Biochemist: Which surface does this minibinder cover on its target, an OmpA-like domain-containing protein from Fusobacteriaceae?

The target sequence is: MKKLQILLAALTICTAANAAQLELKGGFEPFREGKNGYADFDRGASIGAEALFNCEDKPFDYGFGIERKSHFKGDSRSSNDLSGANAYPIYLTGKSFVSDDLFYVVGRLGWAMYENSGAEDGLYAGLGIGKQYGNITLEGMYEHFDVNTSSKFYSADQAGVFSLKVGYRFGENRRDVIAREKEETARLEQERYQAEEARLAAEKEAKEKEEAARLLAEEEALRAEETARAAAREEMLEKYSSITLSASYGVNELTTSELDSGLMDKINTDLADEAGVIEVKAYTDSKGSESYNKKLSQDRADKVADAIREKLTNENIEVKAEGLGETNFLNDNSTAELRRANRRVEIKFIAE

The starting binder is: PSEKEKIAEETRELSKILTRQFNEAHATFQKVMVVLPKYLAALKRAGGDLDDPEVQKYARQLNELGKEFAPQLIEFLKTIEEYMN

Modelled complex:
Amino acid sequence: MKKLQILLAALTICTAANAAQLELKGGFEPFREGKNGYADFDRGASIGAEALFNCEDKPFDYGFGIERKSHFKGDSRSSNDLSGANAYPIYLTGKSFVSDDLFYVVGRLGWAMYENSGAEDGLYAGLGIGKQYGNITLEGMYEHFDVNTSSKFYSADQAGVFSLKVGYRFGENRRDVIAREKEETARLEQERYQAEEARLAAEKEAKEKEEAARLLAEEEALRAEETARAAAREEMLEKYSSITLSASYGVNELTTSELDSGLMDKINTDLADEAGVIEVKAYTDSKGSESYNKKLSQDRADKVADAIREKLTNENIEVKAEGLGETNFLNDNSTAELRRANRRVEIKFIAE
Amino acid sequence: PSEKEKIAEETRELSKILTRQFNEAHATFQKVMVVLPKYLAALKRAGGDLDDPEVQKYARQLNELGKEFAPQLIEFLKTIEEYMN
């Protein structure tokens, strides 16, 4: 028990160190047929060791081995001398696995050596079938031996041997390779599935970000347009914050000739959508009394305001007139030309 | 020393011996696996003529490897058998 345990452990270490498989075999050989002779060979047993290597791209193991076959001598009821009765086939082997059931066909080819000097070394060949049950193998084989004898210790020149063998395999066997390959395939499929899920999630996130950016850009463009429109309106209203009509008076004329269709067309166009007040303020020079100039300027502002009301198309704009007399001079009143500039009507639009 | 320590020491000693013997046999086997396909290819080219010079060249190489291989395999098997006795 202790020795067997040590042997099994040592063989396990040996296989690990060499990345190989080892198989220890015991055999029983109930039929050893003699050929080119007069009798069969005795029944016997065998012990053997076999090294095996996996072929990565085929369900095939290959290697080498040796056996010692006991009682390898002529069939004789009167002889119990077993001295020199061993045969030692050494061989190359190949095992072809037929299916996932771990059935195999096995071939062996090598050379048999005989302990007894009455035989010369000769050809060894074998063909068989077996099945692997975990670490245990069961194998049946037919084996051929060239004995090449000159001794009656051997009953014939050739032997045909039927062998039944039980083996124990150390190291990574065919079953372990299949199991590892299945686990690796499942792991790769899981990785592929997870990668595809991640890809789809990233694609969805990218589409959502692109759409959000597009909507934000559209909103910003609308705000910019509104701001530009408001700025344009304010610039237009500045144009109407002060308009001065010169009081150039001919016979019976006030400044109303400057309210001709050109100015009123512009007012009606630009202020069409506005609401507010048009203020008409009239001023005089310094000649005359304050009360006279107040009345005169009021009459002038009223006439201009009436002219504006007559031509104005926007009902939401009110017109107010005020005569301010001799106030707010643009120039001193020292010359006729400077006094003319002070005699004026100012028009202003004040939006609501 | 404990019984576990004695068992571990014997296991280590035996594994060293078996590993050395295996390595020697394995190296010879690798040489056989190089020469054997060349022999078979030469035999095919010669139409099965065992007397062809190229076939005979590789046959001699295989014979020399076999003379090396046989005692290596016998030694390995005997180590296993003698330890069991």

Structural biologist: Its two helices cover a largely hydrophobic surface formed by the target's N-terminal helix and neighboring strands. Every structure here, and every gain, loss or tie, is computed rather than measured.

Biochemist: With the start as the current lead, what does L73W do? That leucine, in binder helix 2, touches target F64, I66 and I90.

Structural biologist: The calculation disfavors it. Tryptophan hydrogen-bonds to the backbone of target A49 but leaves I90, while binder A25 and V32 lose their contacts. Its bulk may disturb the neighboring helix's fit.

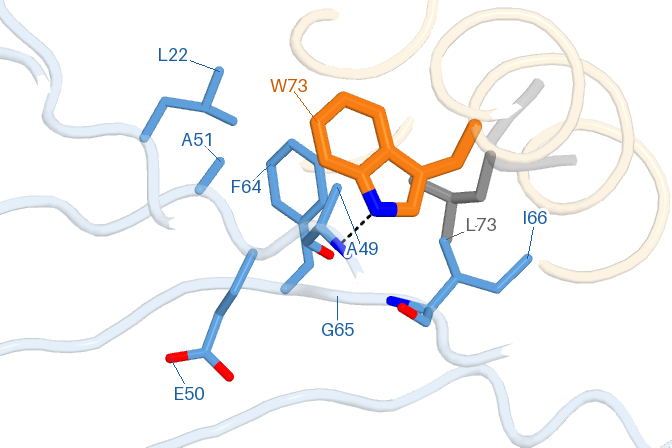
L73W near target A49, F64 and I66, with the old side chain gray, the new one orange and target residues blue. The close-ups each come from a single predicted structure, whose polar contacts are dashed; the text follows the consensus of the predictions, so the two can differ.

Biochemist: And S15Y, where helix 1 meets target A10 and I13?

Structural biologist: It comes out about even. Tyrosine adds target C14, but binder F22 loses C14 and A51, so the changes may cancel.

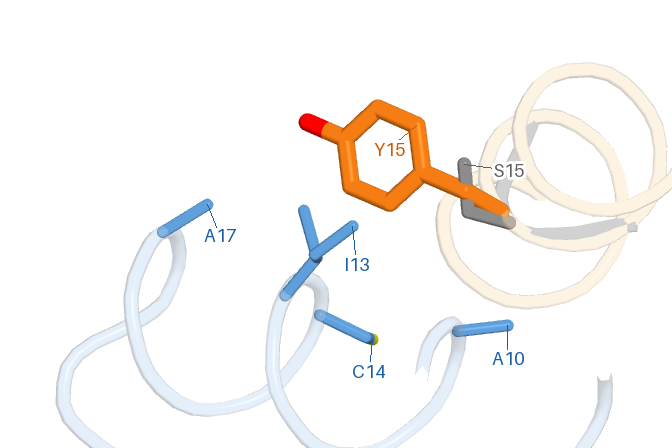
S15Y beside target A10, I13 and C14.

Biochemist: What about L73F with E81D? Binder L73 sits on the hydrophobic strands, and E81 touches target I47 and forms a salt bridge with R68.

Structural biologist: The pair is strongly disfavored, with no reliable binding arrangement predicted. The ring may crowd the strands, or the shorter acid may fall short of the arginine.

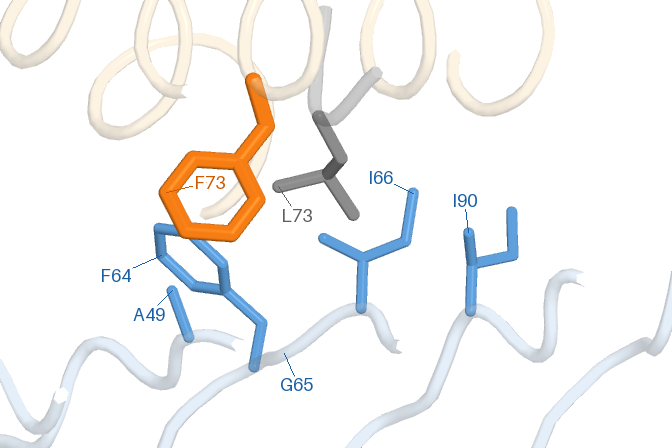
L73F among target F64, I66 and I90.

Biochemist: How do F22Y and F29Y fare together? In helix 1, F22 touches target C14, N18, L22 and A51, and F29 covers F53, Y62, G63, F64 and L92.

Structural biologist: This mutant is favored and becomes the current lead. Y22 keeps target N18 and L22, Y29 keeps all but Y62, and binder L77 gains R68. Tyrosine preserves aromatic packing, but these contacts don't explain the gain.

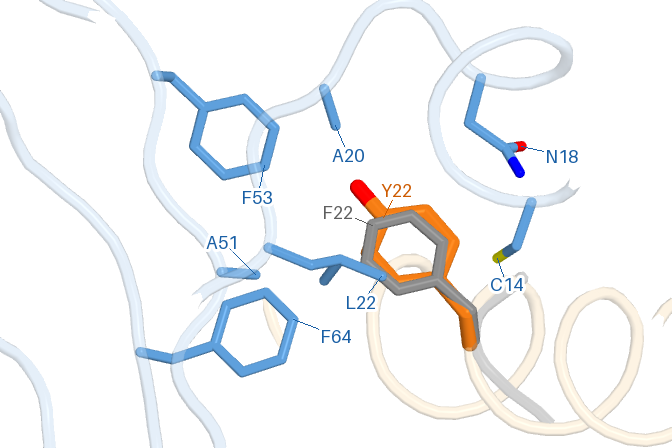
F22Y near target C14, N18, L22 and A51.

Biochemist: Suppose that lead takes L14A and E81I. Binder L14 rests against I6, L7 and A10 of the target helix, and E81 pairs with target R68.

Structural biologist: The calculation strongly disfavors that. The binder shifts, and neither new residue holds a steady contact. Removing a hydrophobic anchor and a charge pair together probably unseats it.

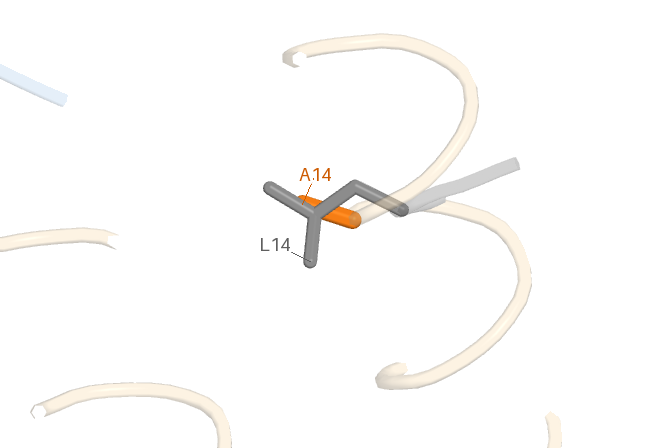
L14A, with the old binder laid onto the new pose and no target residue close enough to draw.

Biochemist: And E81I alone, replacing the glutamate beside target I47 and R68?

Structural biologist: Disfavored, though less severely. Isoleucine touches both residues but cannot form the salt bridge, which is the likely cost. The comparison suggests that L14A adds damage of its own.

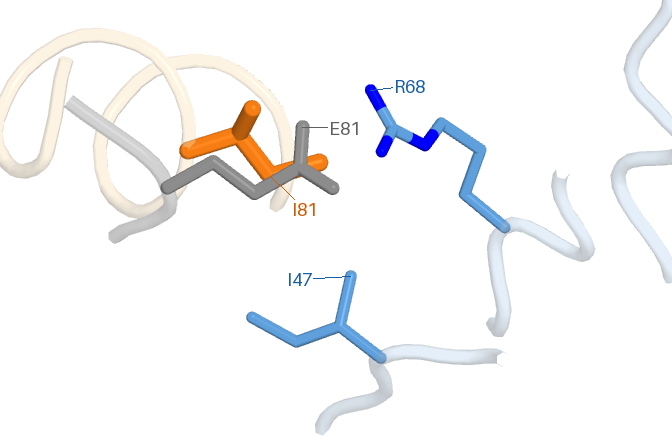
E81I beside target I47 and R68.

Biochemist: What of Y22M, F69V and Y83F? Binder Y22 touches target N18 and L22, F69 touches F64, and Y83 lies along K3, I6 and L7.

Structural biologist: Together they are strongly disfavored. M22 loses target L22 while gaining C14 and A51, V69 only grazes I90, and F83 keeps its neighbors. Lost aromatic packing at 22 or 69 may be responsible, but neither is isolated.

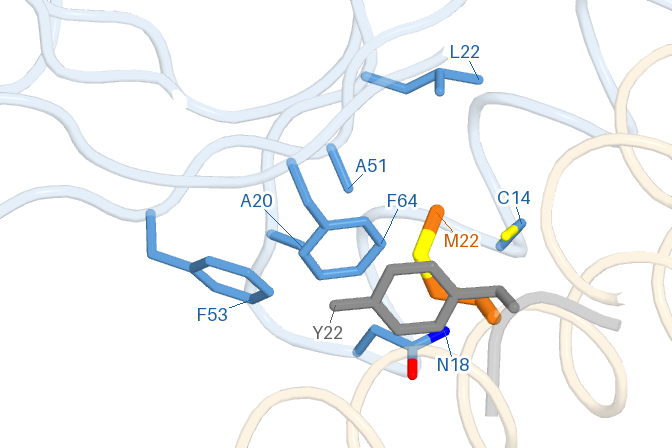
Y22M near target C14, N18, L22 and A51.

Biochemist: How about I17E, Y22F and E82S? Binder I17 has no steady partner, Y22 meets target N18 and L22, and E82 just brushes K3.

Structural biologist: The calculation is essentially indifferent, so the lead stays. F22 adds target A51 and F53, while the other two remain peripheral. The hydroxyl at 22 seems dispensable, at least in this combination.

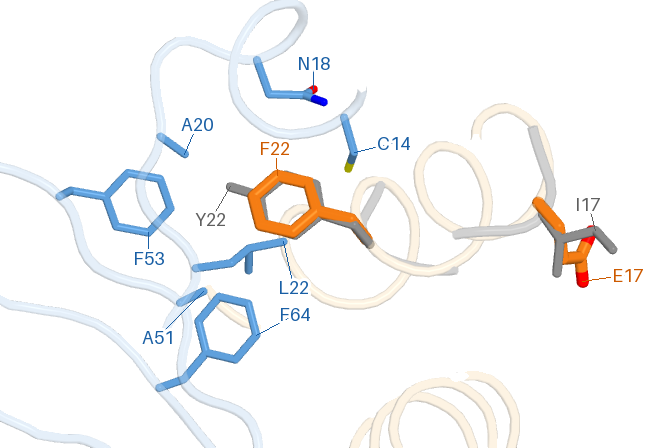
Y22F and I17E, with target N18, L22, A51 and F53.

Biochemist: What happens with L14K, at the leucine facing target I6, L7 and A10?

Structural biologist: It is strongly disfavored, and the binder's placement becomes uncertain. Burying a charge against that nonpolar patch is probably too costly.

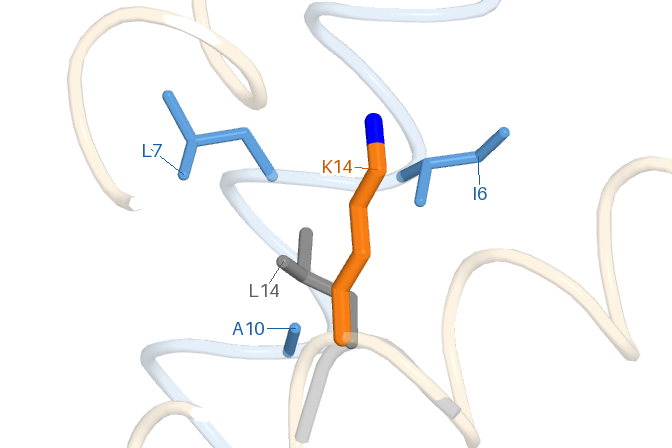
L14K laid onto the earlier design's pose, near target I6, L7 and A10.

Biochemist: Consider I7H, T19F and L73Q. Binder I7 skims target I6, T19 skims C14 and N18, and L73 nestles among F64, I66 and I90.

Structural biologist: The calculation strongly disfavors this mutant and gives no dependable complex. Polar glutamine on the hydrophobic strands is a plausible cause, though the other replacements may contribute.

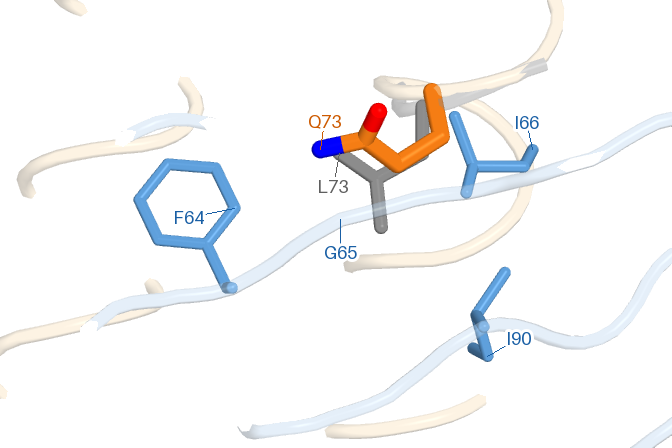
L73Q laid onto the earlier design's pose, near target F64, I66 and I90.

Biochemist: And T11A, where the binder's threonine touches target A9?

Structural biologist: That is roughly neutral and isn't kept. Alanine retains target A9 and adds I6, so a small side chain appears sufficient.

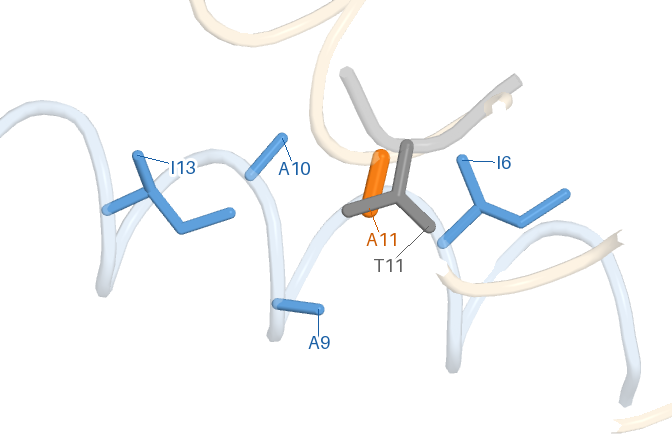
T11A beside target I6 and A9.

Biochemist: What about A25I, Y29V and Y83W? Binder A25 touches target F64, Y29 spans F53, G63, F64 and L92, and Y83 meets K3, I6 and L7.

Structural biologist: They are strongly disfavored, leaving no trustworthy contacts to read. Valine may leave a gap, or the larger residues may crowd their sites.

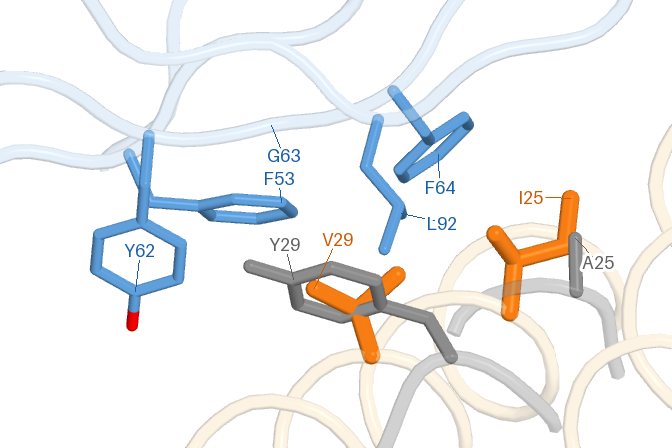
Y29V and A25I near target F53, F64 and L92.

Biochemist: And S15W, N23S and L77Y? Binder S15 faces target A10 and I13, N23 grazes N18, and L77 lies over G48, I66, E67 and R68.

Structural biologist: This set is heavily disfavored, with no clear docking position. Tyrosine may not fit where leucine lies close to the strands, but the tryptophan could also interfere.

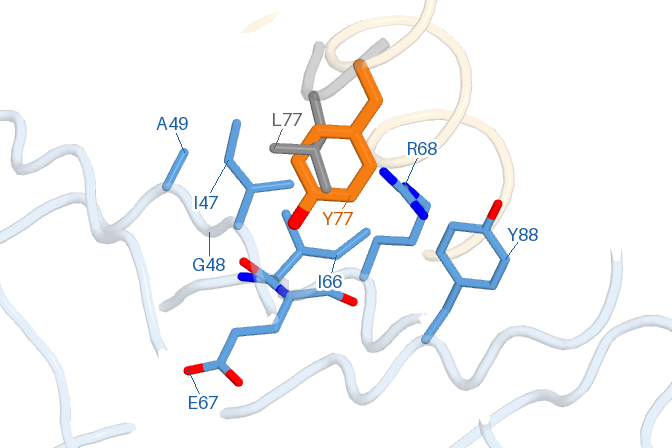
L77Y laid onto the earlier design's pose, near target G48, I66, E67 and R68.

Biochemist: How does T11M with M84Y do? Binder T11 contacts target A9, and M84 contacts L7 and I47.

Structural biologist: The calculation strongly disfavors the pair and cannot place the binder with confidence. Both replacements add bulk against the target helix, so crowding is possible at either.

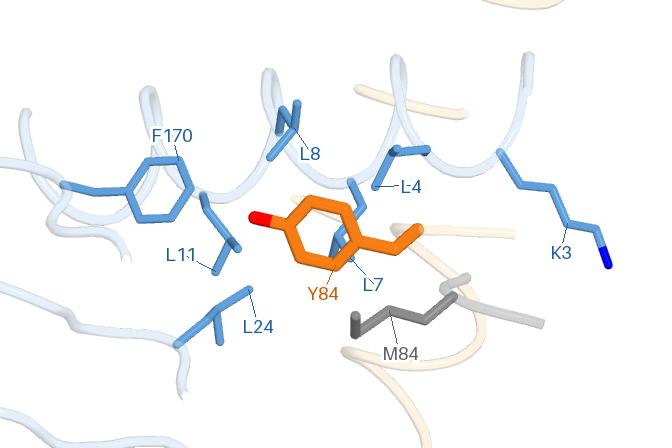
M84Y laid onto the earlier design's pose, near target K3, L4 and L7.

Biochemist: What about G66K? That glycine in binder helix 2 makes no consistent target contact.

Structural biologist: It is favored by the calculation and joins the current lead. Lysine lies against target W111 and forms a salt bridge with D121, while binder I74 gains Y88. The wider interface probably helps, and replacing glycine may also steady the helix.

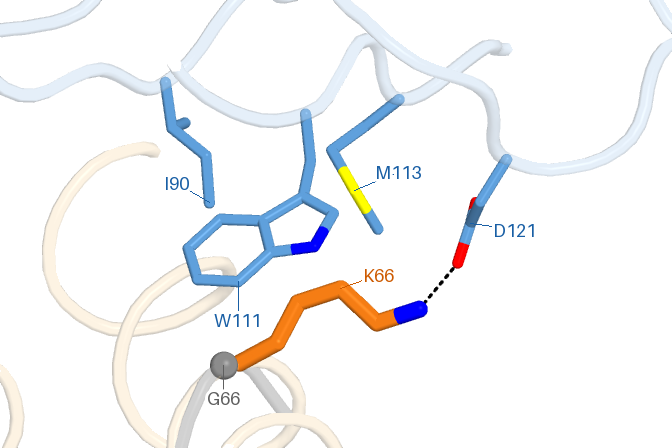
G66K near target W111, M113 and D121.

Biochemist: And E13K, F69W and N85D? Binder E13 has no regular partner, F69 touches target F64, and terminal N85 brushes K3.

Structural biologist: The calculation favors this mutant, making it the current lead. W69 keeps target F64 and adds I90, Y91 and W111, while K13 and D85 hold no steady contacts. The broader ring is a likely contributor, but the charge changes cannot be excluded.

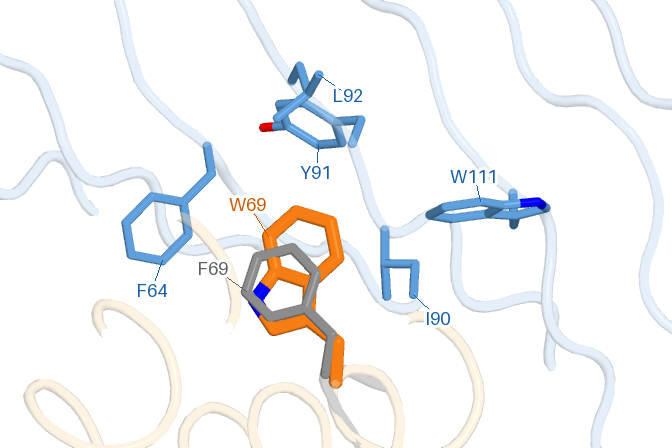
F69W among target F64, I90, Y91 and W111.

Biochemist: What do T11S, L14Y and Y29I do? Binder T11 now touches target A9 and A10, L14 meets I6, L7 and A10, and Y29 covers F53, G63, F64 and L92.

Structural biologist: They are disfavored. S11 keeps only target A9, Y14 retains the leucine's partners, and I29 loses F53 and G63. Reduced coverage of the strands may matter, though the effects aren't separated.

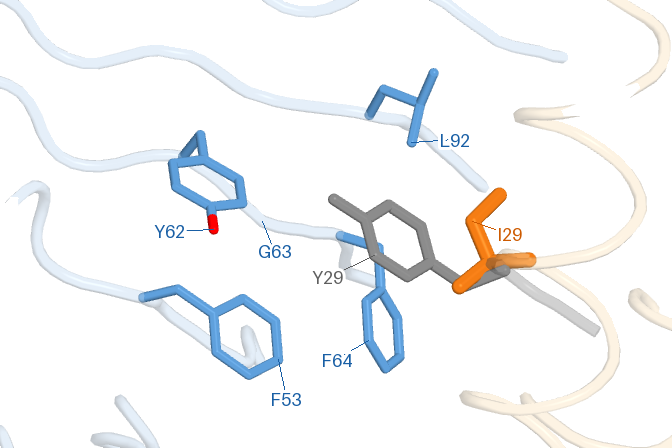
Y29I near target F53, G63, F64 and L92.

Biochemist: Which design ranks highest overall?

Structural biologist: The one carrying E13K, F22Y, F29Y, G66K, F69W and N85D. It is strongly favored over the start, and its interface is confidently predicted.

Its sequence is: PSEKEKIAEETRKLSKILTRQYNEAHATYQKVMVVLPKYLAALKRAGGDLDDPEVQKYARQLNELKKEWAPQLIEFLKTIEEYMD

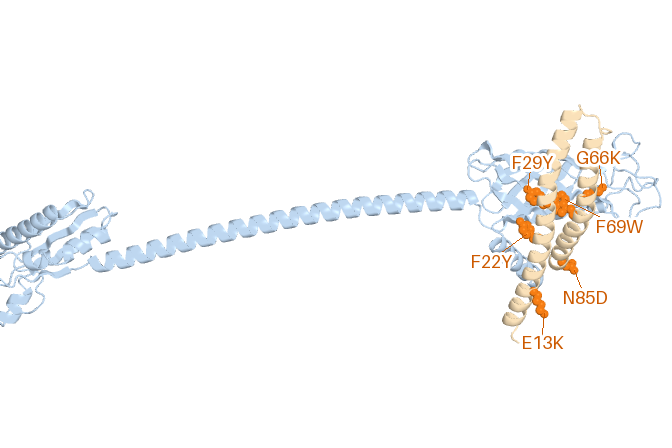
The whole final complex, with the target pale blue, the binder pale orange and side chains that differ from the start as orange spheres.

Biochemist: So what does this target want from a binder?

Structural biologist: The predictions favor a closely fitted hydrophobic face with salt bridges at its edges. Against the target helix, that means leucine at binder position 14, with threonine or alanine at 11. Toward the strands, they favor designs with aromatic rings at 22, 29 and 69 and leucines at 73 and 77, although much of that evidence comes from combined replacements. At the edges, binder K66 pairs with target D121, and binder E81 with target R68.

They argue against lysine at 14, tryptophan at 73 and losing the salt bridge at 81. More tentatively, they also disfavor trading those aromatic rings for aliphatic side chains or adding bulk at 77 and 84.